# A nanobody against a MarR family regulator

The target is a DNA-binding MarR family transcriptional regulator from Alphaproteobacteria.

Target sequence: MSETGALPWDNPRFRNWIALVRAEKAVVRALTRELAALDLKIGQLDVMMNIFRHPGMSQHEVARKLLVGRSNITMLVPQLETQGLVRREGDPKDKRIIRLYLTDTGTQKLMEALKVYTQLLDKVMAQSTPAQCDALGDQMRRIEQMLDTGED

Starting nanobody, numbered sequentially along the chain: QVQLQESGGGLVQPGSSLRLSCAASGFTFFKFFMHWVRQAPGKGPEWVSIISSKGDRKNYATSVKGRFSISRDNPSKTLYLQMNSLRPEDSAVYYCARMVFVGLGGVLLGFLDYRGQGTQVTVSS

Structure prediction before any mutation:
């Protein structure tokens, strides 16, 4: 007779997975707090990063790529425009299409945010030895490679 | 293996020009945004310039806008920084970096991936 049988959540591999998920969520909460000091919401960062990666995306295309929430685009873009971080331009060939770009101010704000979240992650990682970080990284990369669908 | 090799720095007088180069290997260069970042002694890293993967979008820090020009040659996998009208405050080690985009907790983030030794630029007054 086992003391609880083979309960799935007693498996160390399952508990490690739960720890991973919870750590990621804790990092995102901390990021949200740090961005608030820059007067920047996490959803605004997501929009800005997508536009930065693909300048001239339409508002519809950005909404499709938003990881946080597609329904928020109609609120987030005007906020960013009012803050002078994003600008809209009509497409030269079809004025019904509105294309989104970061302003110079928006790009500089994005680089401030990059500095902030890089510093946050550096602080978090400073509590682990290089060997601990390597071991964790090796396992995470192994999981990614096993499940990767070949998105080259 | 990802490699980035910076070159072209040197000791120059104020008002001089220099052209920095960054040779890239070990990754699909034309798919990545590239950056120049500099670090002066006792200071944190300062981004200098960004260029899109196709080279059609360029951005500069306000401190260098109008004086520096970023460019890339995708066939030769080389990134450049033309630095004109150099000032003593431009003195730093200059690094190139690729930007890696990842989703974290439902948010797209960019990270700067540094691999090289950097190249020293010294502008003596």
């Amino acid at each position: 007779m086992s003391e609880t049988g083979a309960l799935p959540w007693d498996n160390p591999r399952f508990r490690n997975w739960i720890a991973l998920v919870r750590a990621e969520k804790a990092v995102v909460r901390a990021l949200t707090r740090e961005l608030a000091a820059l007067d920047l919401k996490i959803g605004q960062l997501d929009v800005m990063m997508n536009i930065f990666r693909h300048p001239g995306m339409s508002q519809h295309e950005v909404a499709r790529k938003l990881l946080v929430g597609r329904s928020n685009i109609t609120m987030l873009v005007p906020q960013l425009e009012t803050q002078g971080l994003v600008r809209r331009e009509g497409d030269p060939k079809d004025k019904r299409i509105i294309r989104l770009y970061l302003t110079d101010t928006g790009t500089q704000k994005l680089m401030e945010a990059l500095k902030v979240y890089t510093q946050l992650l550096d602080k978090v990682m400073a509590q682990s030895t290089p060997a601990q970080c390597d071991a964790l990284g090796d396992q995470m990369r192994r999981i990614e490679q096993m499940l990767d669908t070949g998105e080259d | 293996q990802v490699q980035l090799q910076e070159s072209g720095g040197g000791l120059v007088q104020p008002g001089s020009s220099l052209r920095l180069s960054c040779a890239a290997s070990g990754f699909t260069f034309f798919k990545f945004f590239m950056h120049w970042v500099r670090q002066a002694p006792g200071k944190g890293p300062e981004w200098v310039s960004i260029i899109s993967s196709k080279g059609d979008r360029k951005n500069y820090a306000t401190s260098v806008k109008g004086r520096f020009s970023i460019s890339r040659d995708n066939p030769s996998k080389t990134l450049y920084l033309q630095m004109n009208s150099l000032r003593p405050e431009d003195s730093a080690v200059y690094y190139c970096a690729r930007m890696v985009f990842v989703g974290l907790g439902g948010v797209l983030l960019g990270f700067l991936d540094y691999r090289g030794q950097g190249t020293q630029v010294t502008v003596s007054s």

All structures and binding effects here are computed rather than measured.

## CDR2 and CDR3

After S52N+S53D+R57Y+M99I, how well does the nanobody bind? Probably far less well, so the starting design remains the reference. There, binder R57 rests on target P55 and binder M99 on target F52, while neither serine makes a lasting contact. The variant cannot be placed reliably. CDR2 becomes more negative, but no single mutation can be blamed.

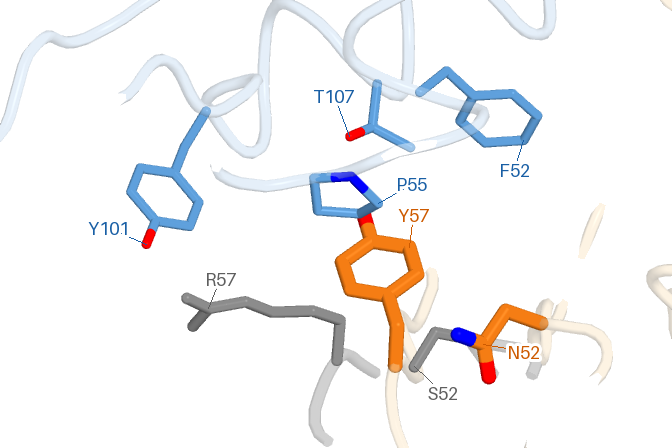
R57Y and S52N, with old side chains gray and new ones orange, near target F52, P55, Y101 and T107 in blue. Dashes in these pictures mark polar contacts in a single prediction; only those that persist from model to model count as bonds in the text.

Does G106W+L108Q+L109V+F111I leave binding intact? No, predicted binding is severely impaired. In the reference, binder G106 forms a backbone hydrogen bond with target V68, and the other three residues cover target L31, M49, N50, Y117 and L121. No dependable pose emerges. Replacing glycine may distort CDR3, while smaller or more polar side chains probably fit this largely hydrophobic surface poorly.

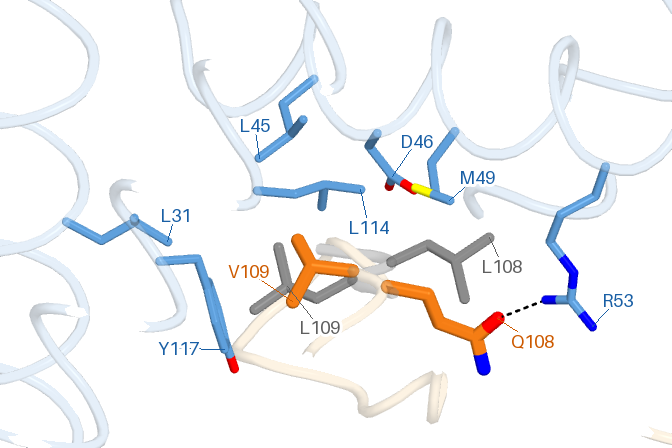
L109V and L108Q near target L31, D46, M49 and Y117.

Is G103R+G110M a gain, a loss or neutral for binding? It is a predicted gain and becomes the reference. Binder G103 only grazes target L67, whereas arginine forms a salt bridge with target D46. Binder M110 keeps the backbone hydrogen bond to target Y117 and adds packing against target M49, F52, L110 and L114, though binder F101 loses target M49. Pairing a charge and covering nonpolar surface could both contribute.

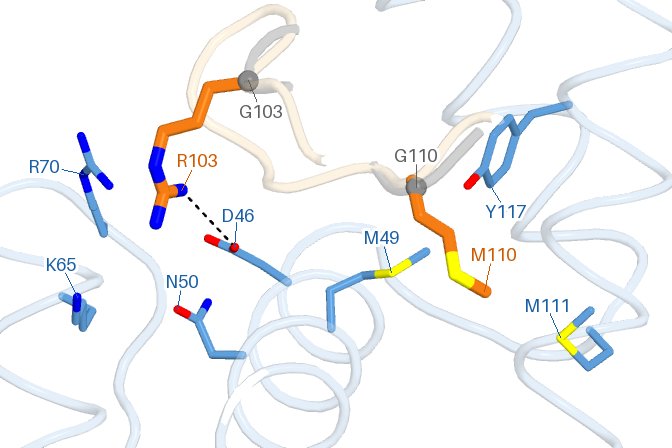
G110M and G103R near target D46, M49 and Y117.

## Around target M49, F52 and R53

Does N59D+F101Y lose affinity for the target? Yes, predicted affinity falls sharply. In the reference, binder N59 touches target T107, and binder F101 lies against target F52 and R53. The variant has no trustworthy pose. A new charge or hydroxyl may be costly to bury without a partner.

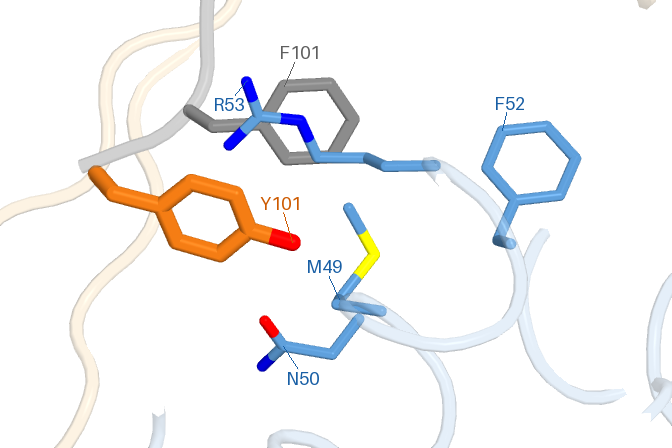
F101Y near target M49, N50, F52 and R53.

Does L104M+M110F make the association less stable? Yes, the modelled complex is less stable. Binder M104 keeps target E24 and adds V27. Binder F110 packs against target M49, M111 and L114 but gives up F52, L110 and the hydrogen bond to Y117. A rigid ring may suit this site less well than flexible methionine.

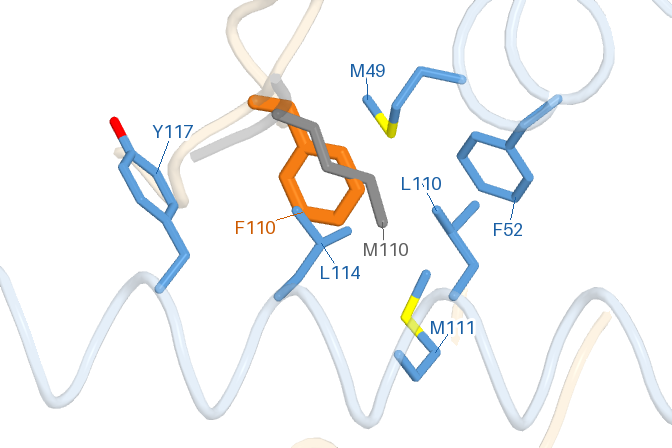
M110F among target M49, F52, M111, L114 and Y117.

True or false: with F33W+R103D, the nanobody no longer binds as well as the reference? True, it is predicted to bind far less well. Binder W33 keeps target F52 but loses R53. Binder D103 has no lasting contact in place of the salt bridge to target D46, plausibly because like charges repel. Packing by binder I50, R57 and L104 also diminishes.

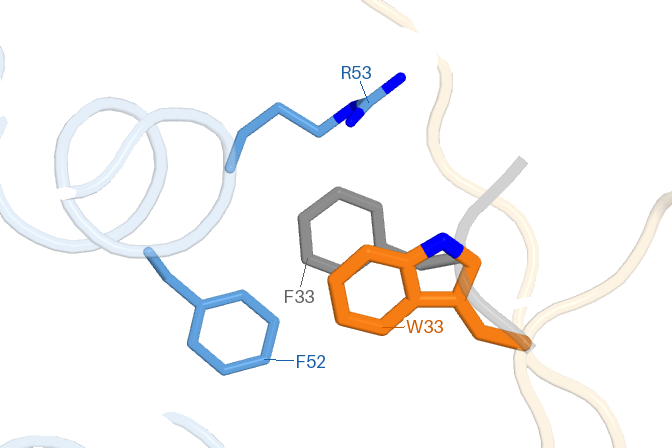
F33W beside target F52 and R53.

After F33I+R103G, how well does the nanobody bind? Probably much less well. The mutations remove the ring lying on target F52 and R53 and the arginine paired with target D46, and no reliable pose results. The starting design forms an interface with glycine at 103, which casts suspicion on F33I without isolating it.

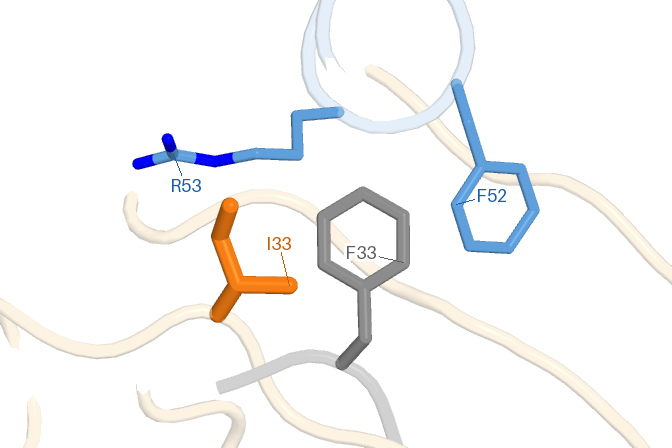
F33I beside target F52 and R53.

Does F33M+R57H+F101Y+M110V leave binding intact? No, computed binding suffers greatly. All four replaced residues touch target F52 in the reference, and the variant cannot be positioned with confidence. Disturbing so much packing around one aromatic ring may be too much at once.

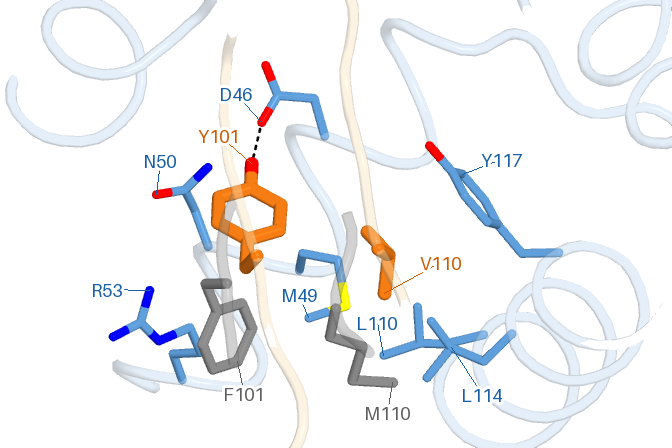
M110V and F101Y near target M49, R53, L114 and Y117.

Is N59L+L108R a gain, a loss or neutral? It is a predicted loss. Binder residue 59 shifts from target T107 to F52. Binder R108 retains the backbone hydrogen bond to target D46 but loses leucine's packing on target M49 and N50, suggesting that a charged side chain fits poorly here. The salt bridge from binder K65 to target D104 also disappears.

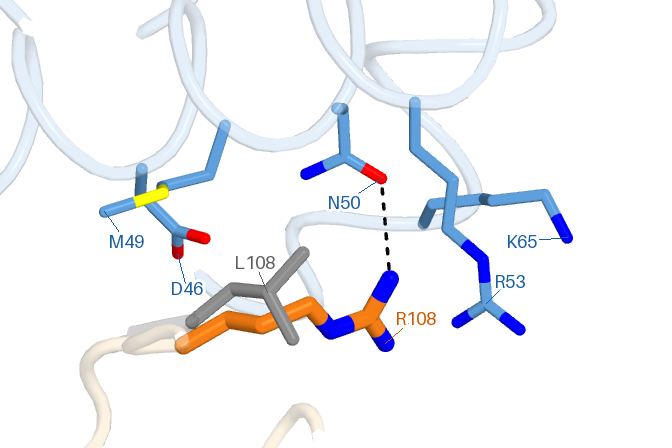
L108R near target D46, M49, N50 and R53.

## Loop flanks and the middle of CDR3

Does F32Y+L112I lose affinity? No, predicted affinity is about the same, and the reference stays. Binder residue 32 makes no lasting contact either way, while binder I112 loses leucine's contact with target L114. That contact may be dispensable, or offset by gains such as binder F101 reaching target M49.

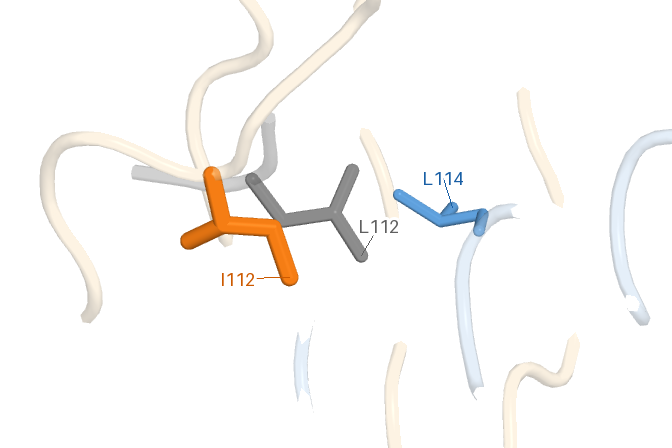
L112I beside target L114.

Does R103T+L104I make the association less stable? Yes, it is predicted to be far less stable. The salt bridge to target D46 and the packing on target E24 vanish, and neither new residue finds a steady partner. Short, neutral threonine cannot replace arginine's charge, and two side chains that branch near the backbone may also strain the loop.

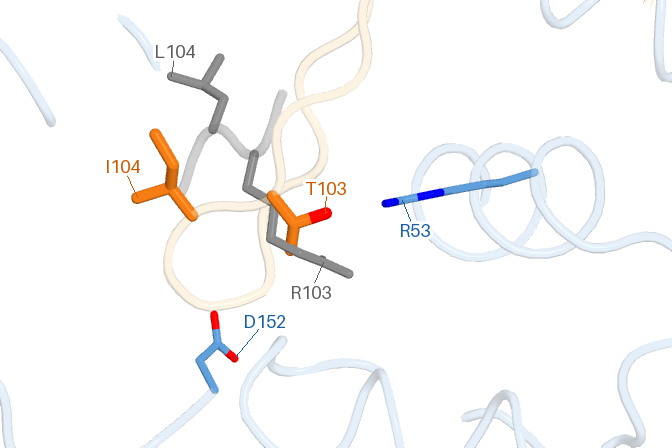
L104I and R103T with target R53 and D152, the old binder overlaid on the new pose.

True or false: with F101Y+L104G, the nanobody no longer binds as well as the reference? True, and the predicted loss is large, with no credible pose. The ring against target F52 and R53 gains a hydroxyl, and the side chain against target E24 is removed. Buried polarity or a floppier loop could be responsible.

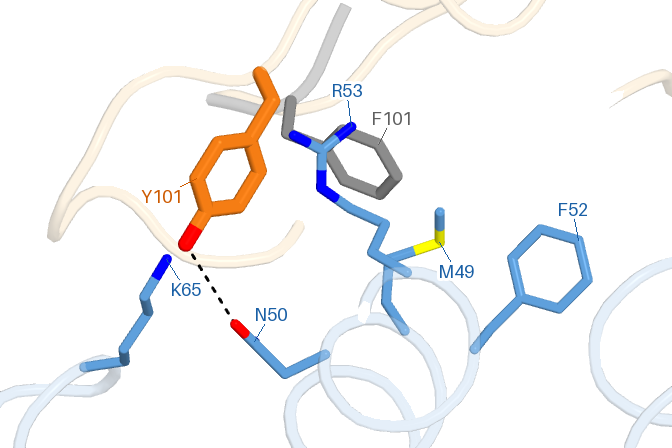
F101Y near target M49, F52, R53 and K65.

After R57H+K58A, how well does the nanobody bind? Probably better, and this variant becomes the reference. Binder H57 stays on target P55 but lacks arginine's packing and hydrogen bond with target F52. Binder residue 58 has no lasting contact before or after. CDR2 sheds positive charge, but the contacts do not explain the gain.

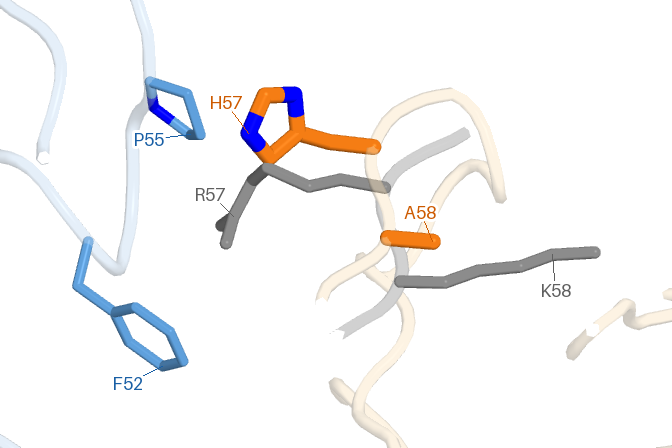
R57H and K58A near target F52 and P55.

Does L109W+M110I leave binding intact? No, binding is expected to be badly impaired. In the reference, binder L109 meets target L31 and Y117, and binder M110 reaches target M49, F52, L110, M111 and L114. The variant has no reliable placement. Tryptophan may be too bulky, and isoleucine may lack methionine's reach.

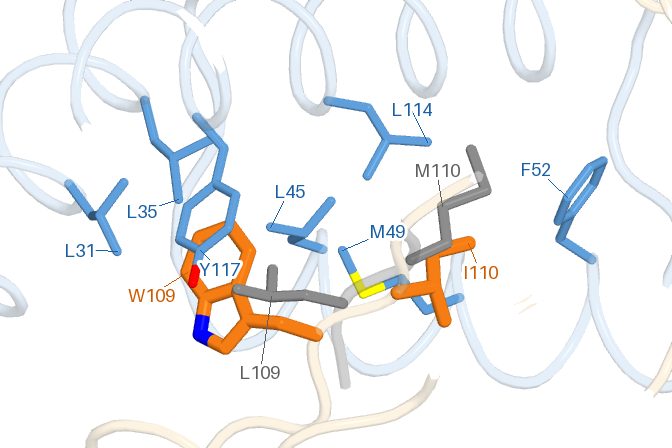
M110I and L109W among target L31, M49, F52, L114 and Y117.

Is F33I+F101Y a gain, a loss or neutral? It is a large predicted loss. Both phenylalanines lie against target F52 and R53 in the reference. As with every earlier variant carrying either mutation, no convincing pose emerges. This suggests a preference for plain phenyl rings, although neither mutation is tested alone.

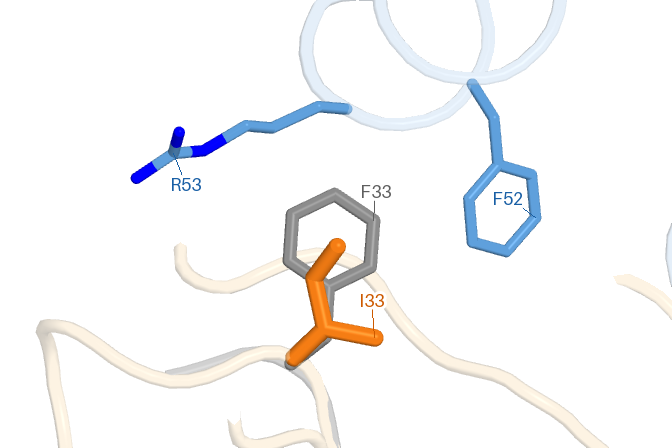
F33I beside target F52 and R53, the variant overlaid on the earlier design's pose.

## Along CDR3

Does V107P+L109T lose affinity? Yes, computed affinity drops steeply. Binder P107 keeps valine's contacts with target I42 and D46, while binder T109 keeps target Y117 but loses L31. The backbone hydrogen bonds from binder G105 to target E24 and binder M110 to target Y117 also go. Proline may reshape the loop, and threonine may be too small and polar.

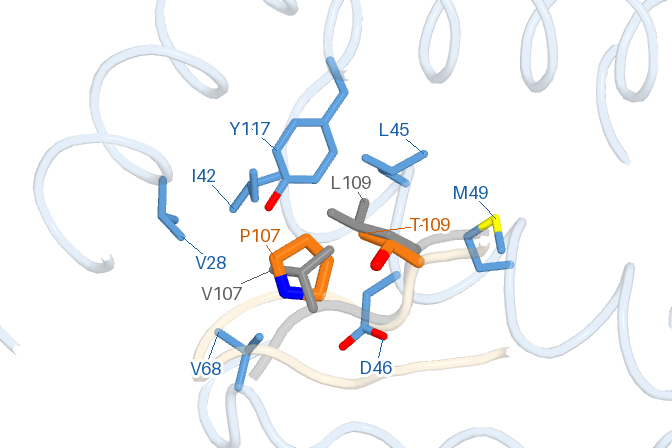
V107P and L109T near target I42, L45, D46 and Y117.

Does M99L+V100I+V102T+L112I make the association less stable? No, it is predicted to be more stable, and all four mutations are kept. None of the new residues steadily touches the target, so binder positions 99 and 112 give up target F52 and L114, respectively. Elsewhere, binder N59, F101 and L109 gain packing on target F52, M49 and L45, respectively, while binder F33 and M110 lose some. The benefit may be indirect, through the way CDR3 sits.

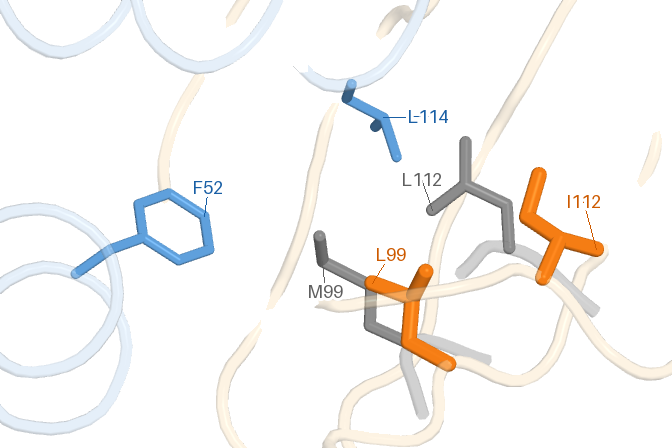
M99L and L112I near target F52 and L114.

## The whole interface

This last variant is the best overall, with far better predicted binding than the start and a confidently modelled interface. It carries R57H+K58A+M99L+V100I+V102T+G103R+G110M+L112I.

Final sequence: QVQLQESGGGLVQPGSSLRLSCAASGFTFFKFFMHWVRQAPGKGPEWVSIISSKGDHANYATSVKGRFSISRDNPSKTLYLQMNSLRPEDSAVYYCARLIFTRLGGVLLMFIDYRGQGTQVTVSS

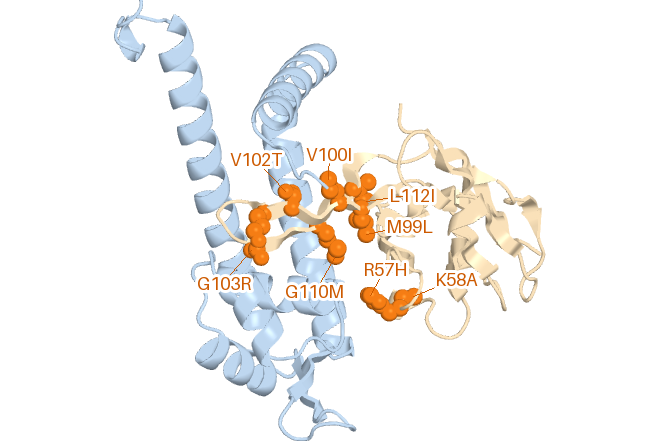
The final complex, with the target pale blue, the binder pale orange and side chains that differ from the start as orange spheres.

What does this target want from a binder? The predictions favor a hydrophobic CDR3 stretch, V107, L108, L109, M110 and F111, over target I42, L45, M49, F52, L114, Y117 and L121, with backbone hydrogen bonds from the loop to target E24, D46 and Y117. They favor flexible methionine at binder position 110 together with arginine at 103, opposite target D46, and phenylalanines at 33 and 101 against target R53. Binder I50, H57 and N59 gather around target F52, and framework K65 pairs with target D104.

The predictions disfavor variants that remove binder R103, replace F33, put tyrosine at 101, make 108 or 109 polar, or place a ring or branched side chain at 110. Each of these comes with other mutations, so individual blame is an inference. Binder positions with little direct contact, such as 32, 58, 100, 102 and 112, appear more open to change.